# Substitutions in a nanobody against a Carboxydocella nucleotidyltransferase domain

The target was a nucleotidyltransferase domain-containing protein from Carboxydocella, and the binder was a nanobody, numbered sequentially along its chain. All structures and binding effects here were computed, not measured, and may be mistaken.

Target: MCYNKIKQLNQKAVIKMNEDVIQEMVNAIRTKFNPEQIIVFGSWARGEANEDSDIDFLVIMPDEIPNKRFLQIEIRKALRGFAIPKDVVVLSKNEISKYKNINGLVYKNALEEGRVYYGR

Starting nanobody: EVQLAESGGGLVEPGGSLRLSCAASGRGHKVYIMGWGRQAPGKQRELVATINIRGETFYVDSVKGRFTISRDNAKNTVYLQMNSLKPEDTAVYYCNALSLDEDGVLHNSWGQGTQVTVSS

Computed backbone of the complex, before any changes:
């Protein structure tokens, strides 16, 4: 097997292993925080992920979030044991996402490119 | 509100095929992510497939290679082609849509469901 073919096979194995870890991370979020949906967006959702790529999560909550930054920190704490770089953004169904600011653009991009890994 | 109208369920023999469709309607809503969940008797609803506005798809492992999701953005309609059906696929299948209304409020909508029965 030539060097390029071995490298290609190794990259596929890393992507598959990372998909399995994404499912474990999703399970950790859903069991502790009981969200309405968990969406993966960014390079993983676009199929452009590599071994250095962050996994971007949008966590949609069923109710109003009194303190988004606190919830994002608590979710990141729950994911601390996973060795893959990650970022977490939260949104509630009652929240108005303003398209004009940076946060609103992130939410819209996540909805446009996102893959739903959990929904109820 | 977004209304979801499912069709295409029925009774089929193992190895058979069915095609589900679901039209989404709702004034002032933009539908970003559509999908299908299913609920077998005595079990919790599980996501099976989603498709975003760009046509990018996600499938749970149990249906990969057998189910194909597609959408027609002009009609706000999602389809699920189910091939090589197994008794384990017997469930009520629910259409799902993630949308934003005119005020930017996020809506997670589910249809009333359509029965799929796979029996010998």
């Amino acid at each position: 097997m030539c060097y390029n073919k071995i490298k290609q096979l190794n990259q596929k194995a890393v992507i598959k292993m990372n998909e399995d870890v994404i499912q474990e991370m999703v399970n950790a979020i859903r069991t502790k925080f009981n969200p309405e949906q968990i969406i993966v967006f960014g390079s993983w959702a676009r199929g452009e992920a590599n071994e250095d790529s962050d996994i971007d999560f949008l966590v949609i909550m069923p109710d109003e979030i009194p303190n988004k930054r606190f919830l994002q920190i608590e979710i990141r704490k729950a994911l601390r044991g996973f060795a893959i770089p990650k970022d977490v953004v939260v949104l509630s169904k009652n929240e108005i996402s303003k398209y004009k600011n940076i946060n609103g653009l992130v939410y819209k991009n996540a909805l446009e490119e996102g893959r739903v890994y959990y929904g109820r | 509100e977004v209304q979801l109208a499912e069709s295409g369920g029925g009774l089929v023999e193992p190895g058979g095929s069915l095609r589900l469709s679901c039209a989404a309607s709702g004034r002032g809503h933009k539908v970003y992510i559509m999908g299908w969940g299913r609920q077998a008797p005595g079990k919790q609803r599980e996501l099976v497939a989603t498709i975003n506005i760009r046509g990018e798809t996600f499938y749970v492992d149990s249906v990969k290679g057998r189910f194909t999701i597609s959408r027609d953005n002009a009609k706000n309609t999602v389809y699920l082609q189910m091939n090589s059906l197994k008794p384990e696929d017997t469930a009520v299948y629910y259409c799902n849509a993630l949308s934003l209304d005119e005020d930017g409020v996020l809506h997670n909508s589910w249809g009333q469901g359509t029965q799929v029965t796979v029996s010998s």

The starting design used all three CDR loops. In CDR1, Tyr32 and Ile33 rested on a target helix around Leu111. In CDR2, Asn52 hydrogen-bonded to that helix's backbone, Arg54 formed a salt bridge with target Glu113, and Thr50 and Phe58 lay against Val116 in a nearby target strand. CDR3 reached target Glu36, Gln37, Ile60, Lys93 and Ser97. Each variant was compared with the incumbent, the best design up to that point.

## Phe58Gln

Phe58Gln was predicted to strengthen binding and was carried forward. Phenylalanine had touched target Val116 and Tyr117. Glutamine kept the Tyr117 contact and hydrogen-bonded to target Glu19, suggesting that this site suited a polar side chain.

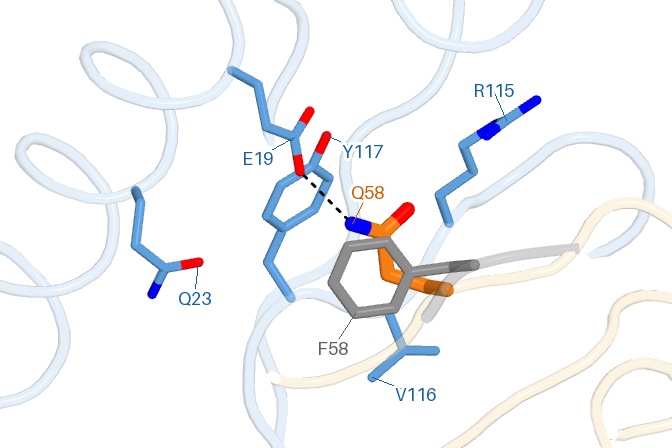
Phe58Gln near target Glu19, Val116 and Tyr117, with the old side chain gray, the new one orange and target residues blue. Here and below, any dashes link polar atoms that lie close in one sampled model; the discussion ignores those that don't recur across predictions.

## Tyr32Thr

With Tyr32Thr, the binder was predicted to underperform the incumbent. Tyrosine had spanned target Leu111 and Glu112, whereas the shorter threonine reached only Leu111. Binder Lys30 gained a salt bridge to Glu112 but also approached the like-charged target Lys108.

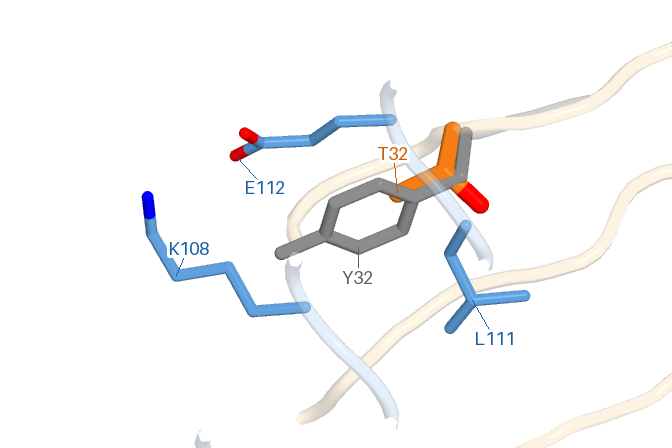
Tyr32Thr beside target Lys108, Leu111 and Glu112.

## Tyr32Leu

Tyr32Leu reduced modelled binding. Leucine preserved the contacts with target Leu111 and Glu112, so reach alone seemed insufficient. Tyrosine's broad ring may have covered the helix better, and binder Lys30 again came near target Lys108.

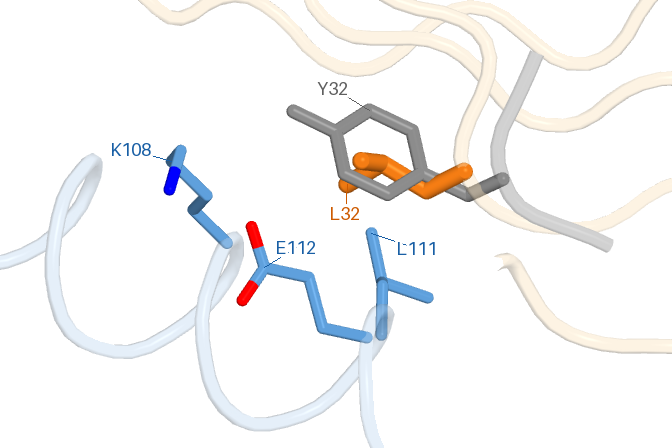
Tyr32Leu beside target Lys108, Leu111 and Glu112.

## Leu98Phe

The computed effect of Leu98Phe, in CDR3, was strongly unfavorable. Phenylalanine kept leucine's contacts with target Gln37 and Leu111 and added Ile60. However, binder Leu106 lost Ile60 and binder Asn108 lost its hydrogen bond to Gln37, so the ring probably crowded its neighbors.

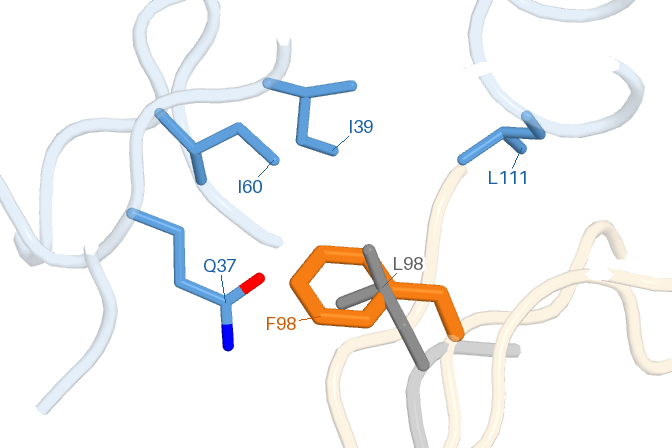
Leu98Phe among target Gln37, Ile60 and Leu111.

## Ile33Thr

Ile33Thr ranked below the incumbent in predicted binding. Isoleucine had bridged target Leu111 and Val116, but the smaller, more polar threonine touched only Val116, which binder Thr50 no longer contacted. This greasy patch likely needed fuller hydrophobic cover.

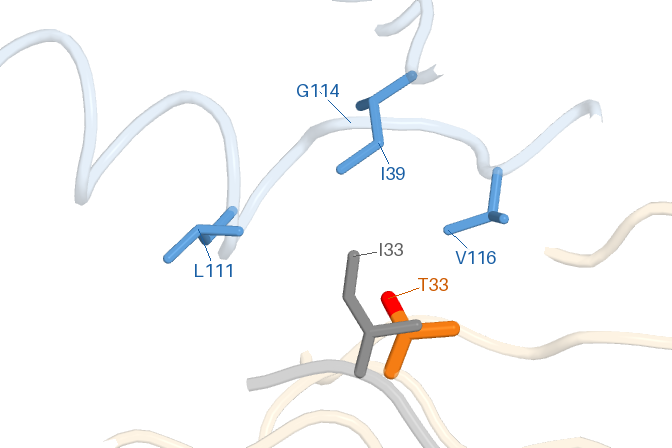
Ile33Thr near target Leu111 and Val116.

## Val105Tyr

Carrying Val105Tyr, the binder was expected to bind about as well as the incumbent, and valine was retained. Valine had only grazed target Asn94 and Ser97, and tyrosine merely brushed those and Ile96, consistent with a peripheral position.

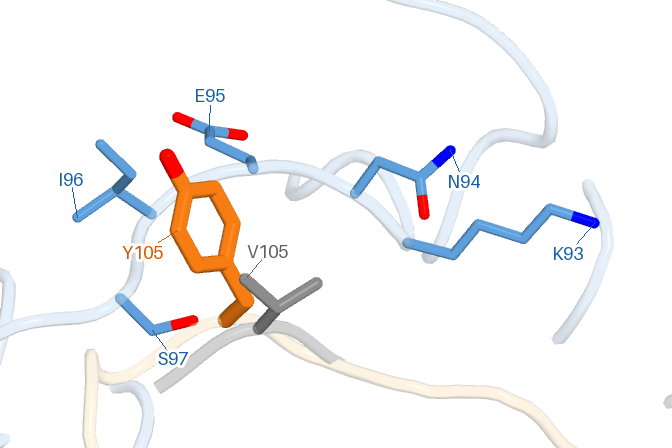
Val105Tyr near target Asn94, Ile96 and Ser97.

## Asn52Tyr + Thr57Asn + Gly104Leu

This combination was predicted to weaken binding greatly. Asn52 had hydrogen-bonded to the backbone of target Glu113 and Gly114, Thr57's backbone had bonded to target Arg115, and Gly104 had skimmed target Ile96 and Ser97. The variant could not be placed reliably on the target. Losing the compact Asn52 amide was a plausible cause, but no substitution was isolated.

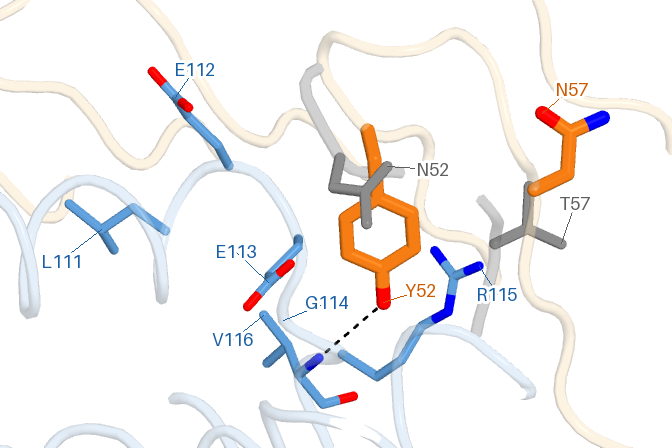
Asn52Tyr and Thr57Asn near target Glu113, Gly114 and Arg115.

## Val31Ile + Glu56Trp + Leu100Met

With these substitutions, the binder was predicted to outperform the incumbent, and all three were carried forward. Glu56 had made only glancing contacts, including one with the like-charged target Glu113. Tryptophan lay against target Ala45, Arg46, Glu113 and Arg115, where a ring could cover the long side chains.

Met100 kept leucine's contact with target Lys108 but lost Leu111, and neither residue at position 31 held a steady contact. Binder Lys30 gained a salt bridge to target Glu112. The gain could not be assigned to any one substitution.

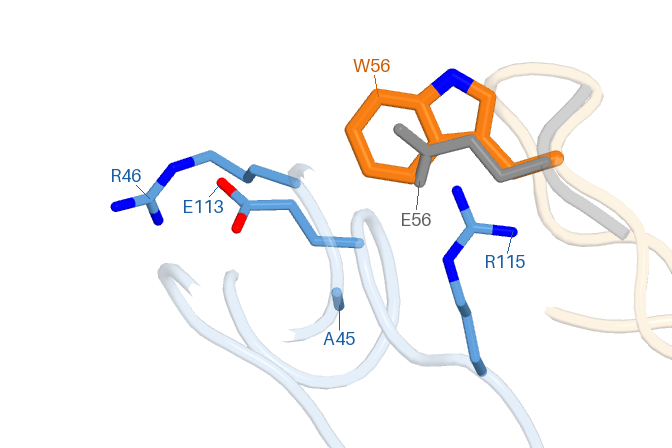
Glu56Trp among target Ala45, Arg46, Glu113 and Arg115.

## Tyr32Leu + Arg54Tyr + Asp103Glu

Together, these substitutions sharply reduced modelled binding. Tyr54 touched target Glu112 and Glu113 but, being uncharged, could not keep arginine's salt bridges to them. Leu32 lost tyrosine's Glu112 contact, and position 103 went from faint contacts to no steady ones. Tyr32Leu had already fared worse alone, and the missing charge may have deepened the loss.

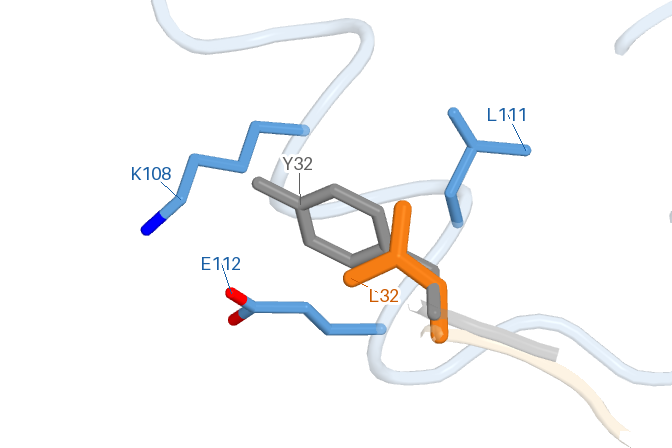
Tyr32Leu beside target Lys108, Leu111 and Glu112.

## Gly104Asp

The computed effect of Gly104Asp was favorable, and it joined the incumbent. Glycine had held no steady contact. Aspartate formed a salt bridge with target Lys108, rested on target Ile96 and Ser97, and made a backbone hydrogen bond to Ser97. Binder Leu106 also gained a backbone bond to target Lys93, suggesting that the charge pair helped seat CDR3.

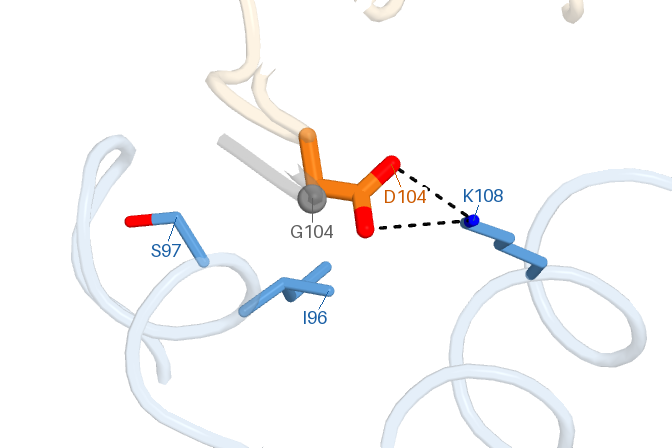
Gly104Asp near target Ile96, Ser97 and Lys108.

## Gln58Phe

The reversion Gln58Phe ranked below the incumbent in predicted binding. Phenylalanine regained target Val116 alongside Tyr117, but binder Trp56 and Thr57 lost their contacts with target Arg115. Glutamine was preferred even though it no longer bonded to target Glu19, so that bond could not be its only advantage.

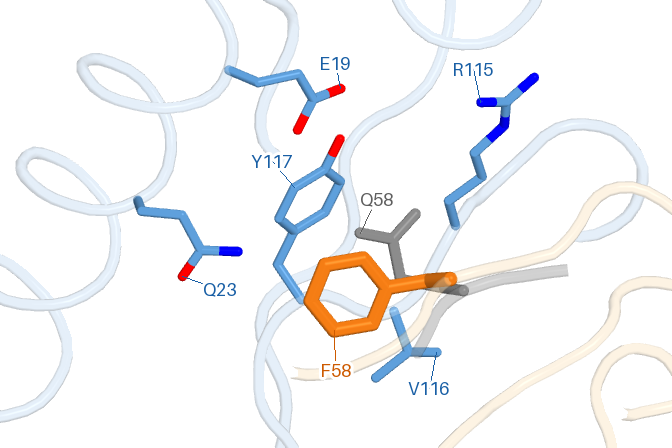
Gln58Phe near target Arg115, Val116 and Tyr117.

## Trp56Phe

Carrying Trp56Phe, the binder was expected to match the incumbent, and tryptophan stayed. Both rings contacted target Ala45, Arg46, Glu113 and Arg115, so the smaller aromatic face apparently sufficed.

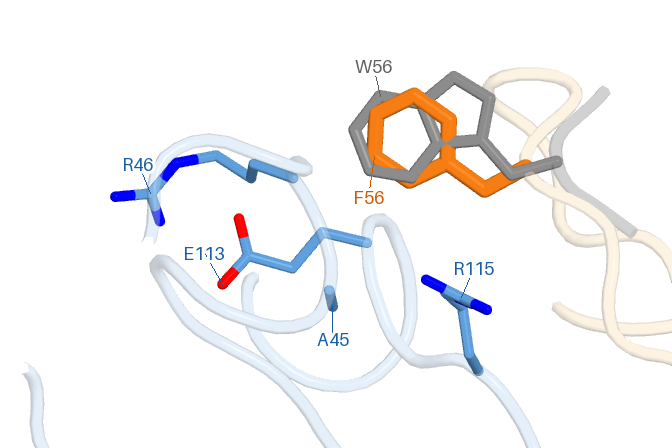
Trp56Phe among target Ala45, Arg46, Glu113 and Arg115.

## Asn52Arg + Trp56Ala + Asn108Trp

This set was predicted to weaken binding severely. It removed the Asn52 amide that bonded to the target backbone from Glu112 to Gly114, the ring at position 56, and the Asn108 amide near target Gln37 and Arg120. No dependable binding geometry emerged, leaving each substitution's share unknown.

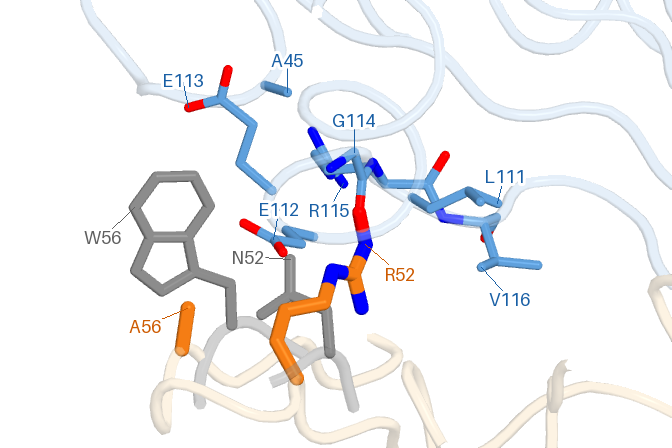
Asn52Arg and Trp56Ala near target Ala45, Glu112, Glu113 and Gly114.

## Thr50Ile

With Thr50Ile, the binder was predicted to fall far short of the incumbent. Both side chains touched target Val116, but with isoleucine, binder Asn52, Arg54 and Trp56 lost contacts with target Glu113, Asn109 and Ala45, respectively. The added bulk probably shifted CDR2, despite offering a hydrophobic match for valine.

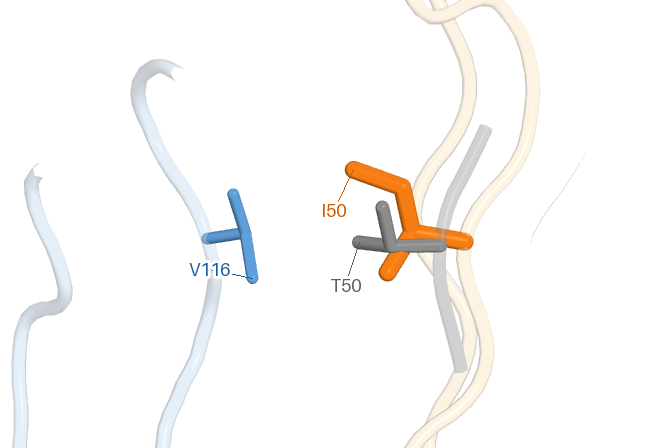
Thr50Ile against target Val116.

## Asn52Thr + Arg54Gly + Asn96Lys

These substitutions greatly reduced modelled binding. Thr52 kept the backbone bond to target Glu112 but lost those to Glu113 and Gly114. Gly54 made a backbone bond to Glu112 in place of arginine's salt bridges, while binder position 96 stayed marginal near target Gln37. The thinner polar network around the helix end was a likely explanation.

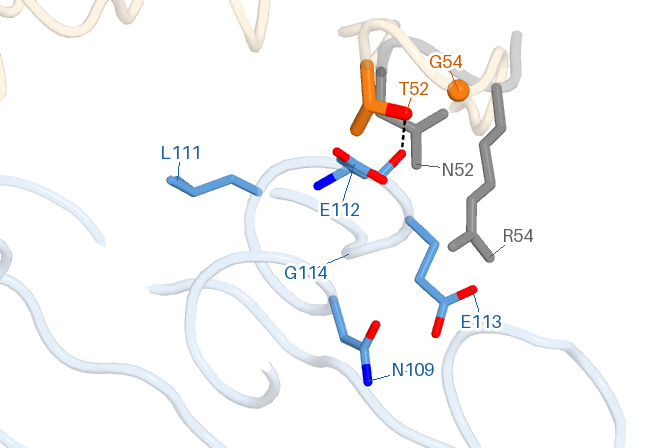
Asn52Thr and Arg54Gly near target Glu112, Glu113 and Gly114.

## Tyr32Thr

On this later incumbent, the computed effect of Tyr32Thr was again unfavorable. Threonine kept target Leu111 but gave up Lys108 and Glu112, and binder Arg54 lost its salt bridge to Glu112. The ring may therefore have supported neighboring contacts as well as its own.

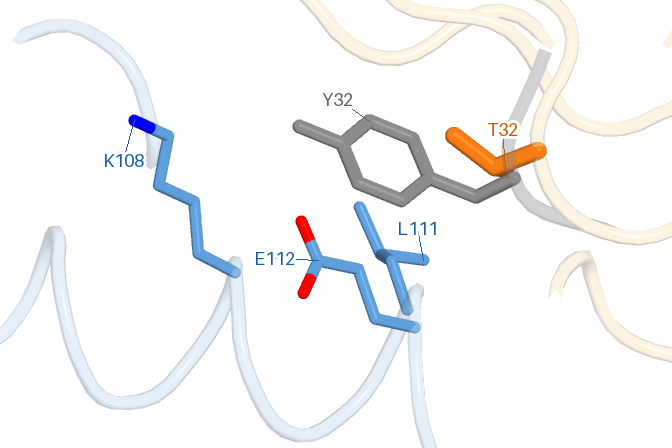
Tyr32Thr beside target Lys108, Leu111 and Glu112.

## Thr50Ser

Thr50Ser ranked level with the incumbent in predicted binding and was not adopted. Serine preserved the contact with target Val116, and nothing else shifted. Set beside the isoleucine result, this suggested a site suited to a small, hydroxyl-bearing residue.

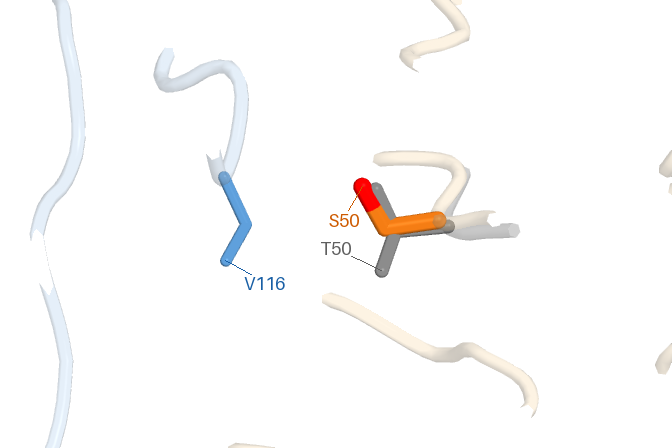
Thr50Ser against target Val116.

## Tyr32Lys + Asp103Gln + Leu106Phe

Carrying this set, the binder was expected to bind more weakly than the incumbent. Lys32 formed a salt bridge with target Glu112, but binder Lys30 lost its own, and tyrosine's contact with target Lys108 disappeared. Phe106 traded target Ile96 for Leu111 and lost the backbone bond to target Lys93. Gln103 lost aspartate's faint touch on target Ser97. The new contacts seemed only to displace old ones, though no single cause was isolated.

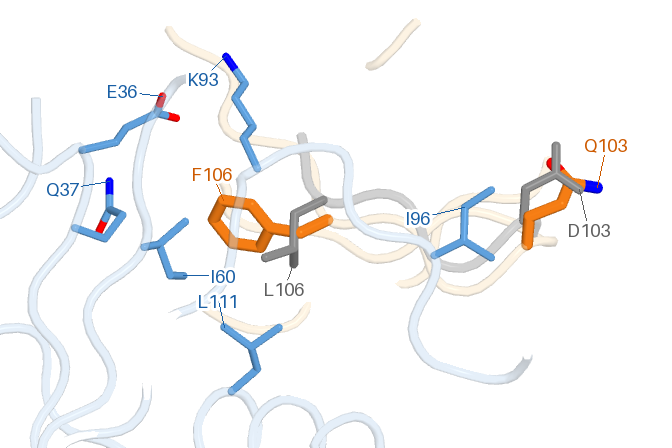
Leu106Phe and Asp103Gln, shown with target Ile60, Lys93, Ile96 and Leu111.

## The resulting design

The best design carried Val31Ile + Glu56Trp + Phe58Gln + Leu100Met + Gly104Asp. It was predicted to bind far better than the starting nanobody, with a confidently modelled interface.

Final nanobody: EVQLAESGGGLVEPGGSLRLSCAASGRGHKIYIMGWGRQAPGKQRELVATINIRGWTQYVDSVKGRFTISRDNAKNTVYLQMNSLKPEDTAVYYCNALSMDEDDVLHNSWGQGTQVTVSS

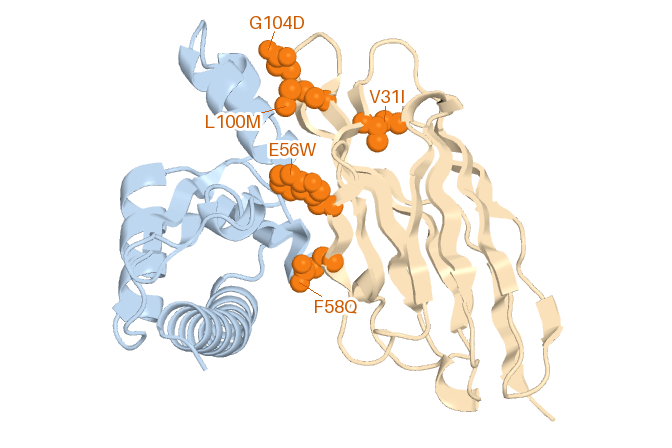
The final complex, with the target pale blue, the binder pale orange and side chains that differ from the start as orange spheres.

## What the predictions favored

The interface centered on the target helix from Lys108 to Glu113 and the strand after it. The predictions favored complementary charge there: binder Asp104 facing target Lys108, and designs that kept Arg54 against target Glu112 and Glu113. They also favored keeping Asn52 bonded to the backbone at the helix end, although positions 52 and 54 were only changed in combinations.

For packing, the predictions preferred tyrosine at binder position 32, over target Leu111, and isoleucine at 33, beside target Val116. Tryptophan and phenylalanine served equally at 56, between target Arg46 and Arg115, while glutamine beat phenylalanine at 58, beside target Tyr117.

The changes to avoid were smaller side chains at 32 and 33, and added bulk at 50 and 98, where threonine or serine and leucine, respectively, fitted better. A new contact was generally worth little when neighboring residues lost theirs.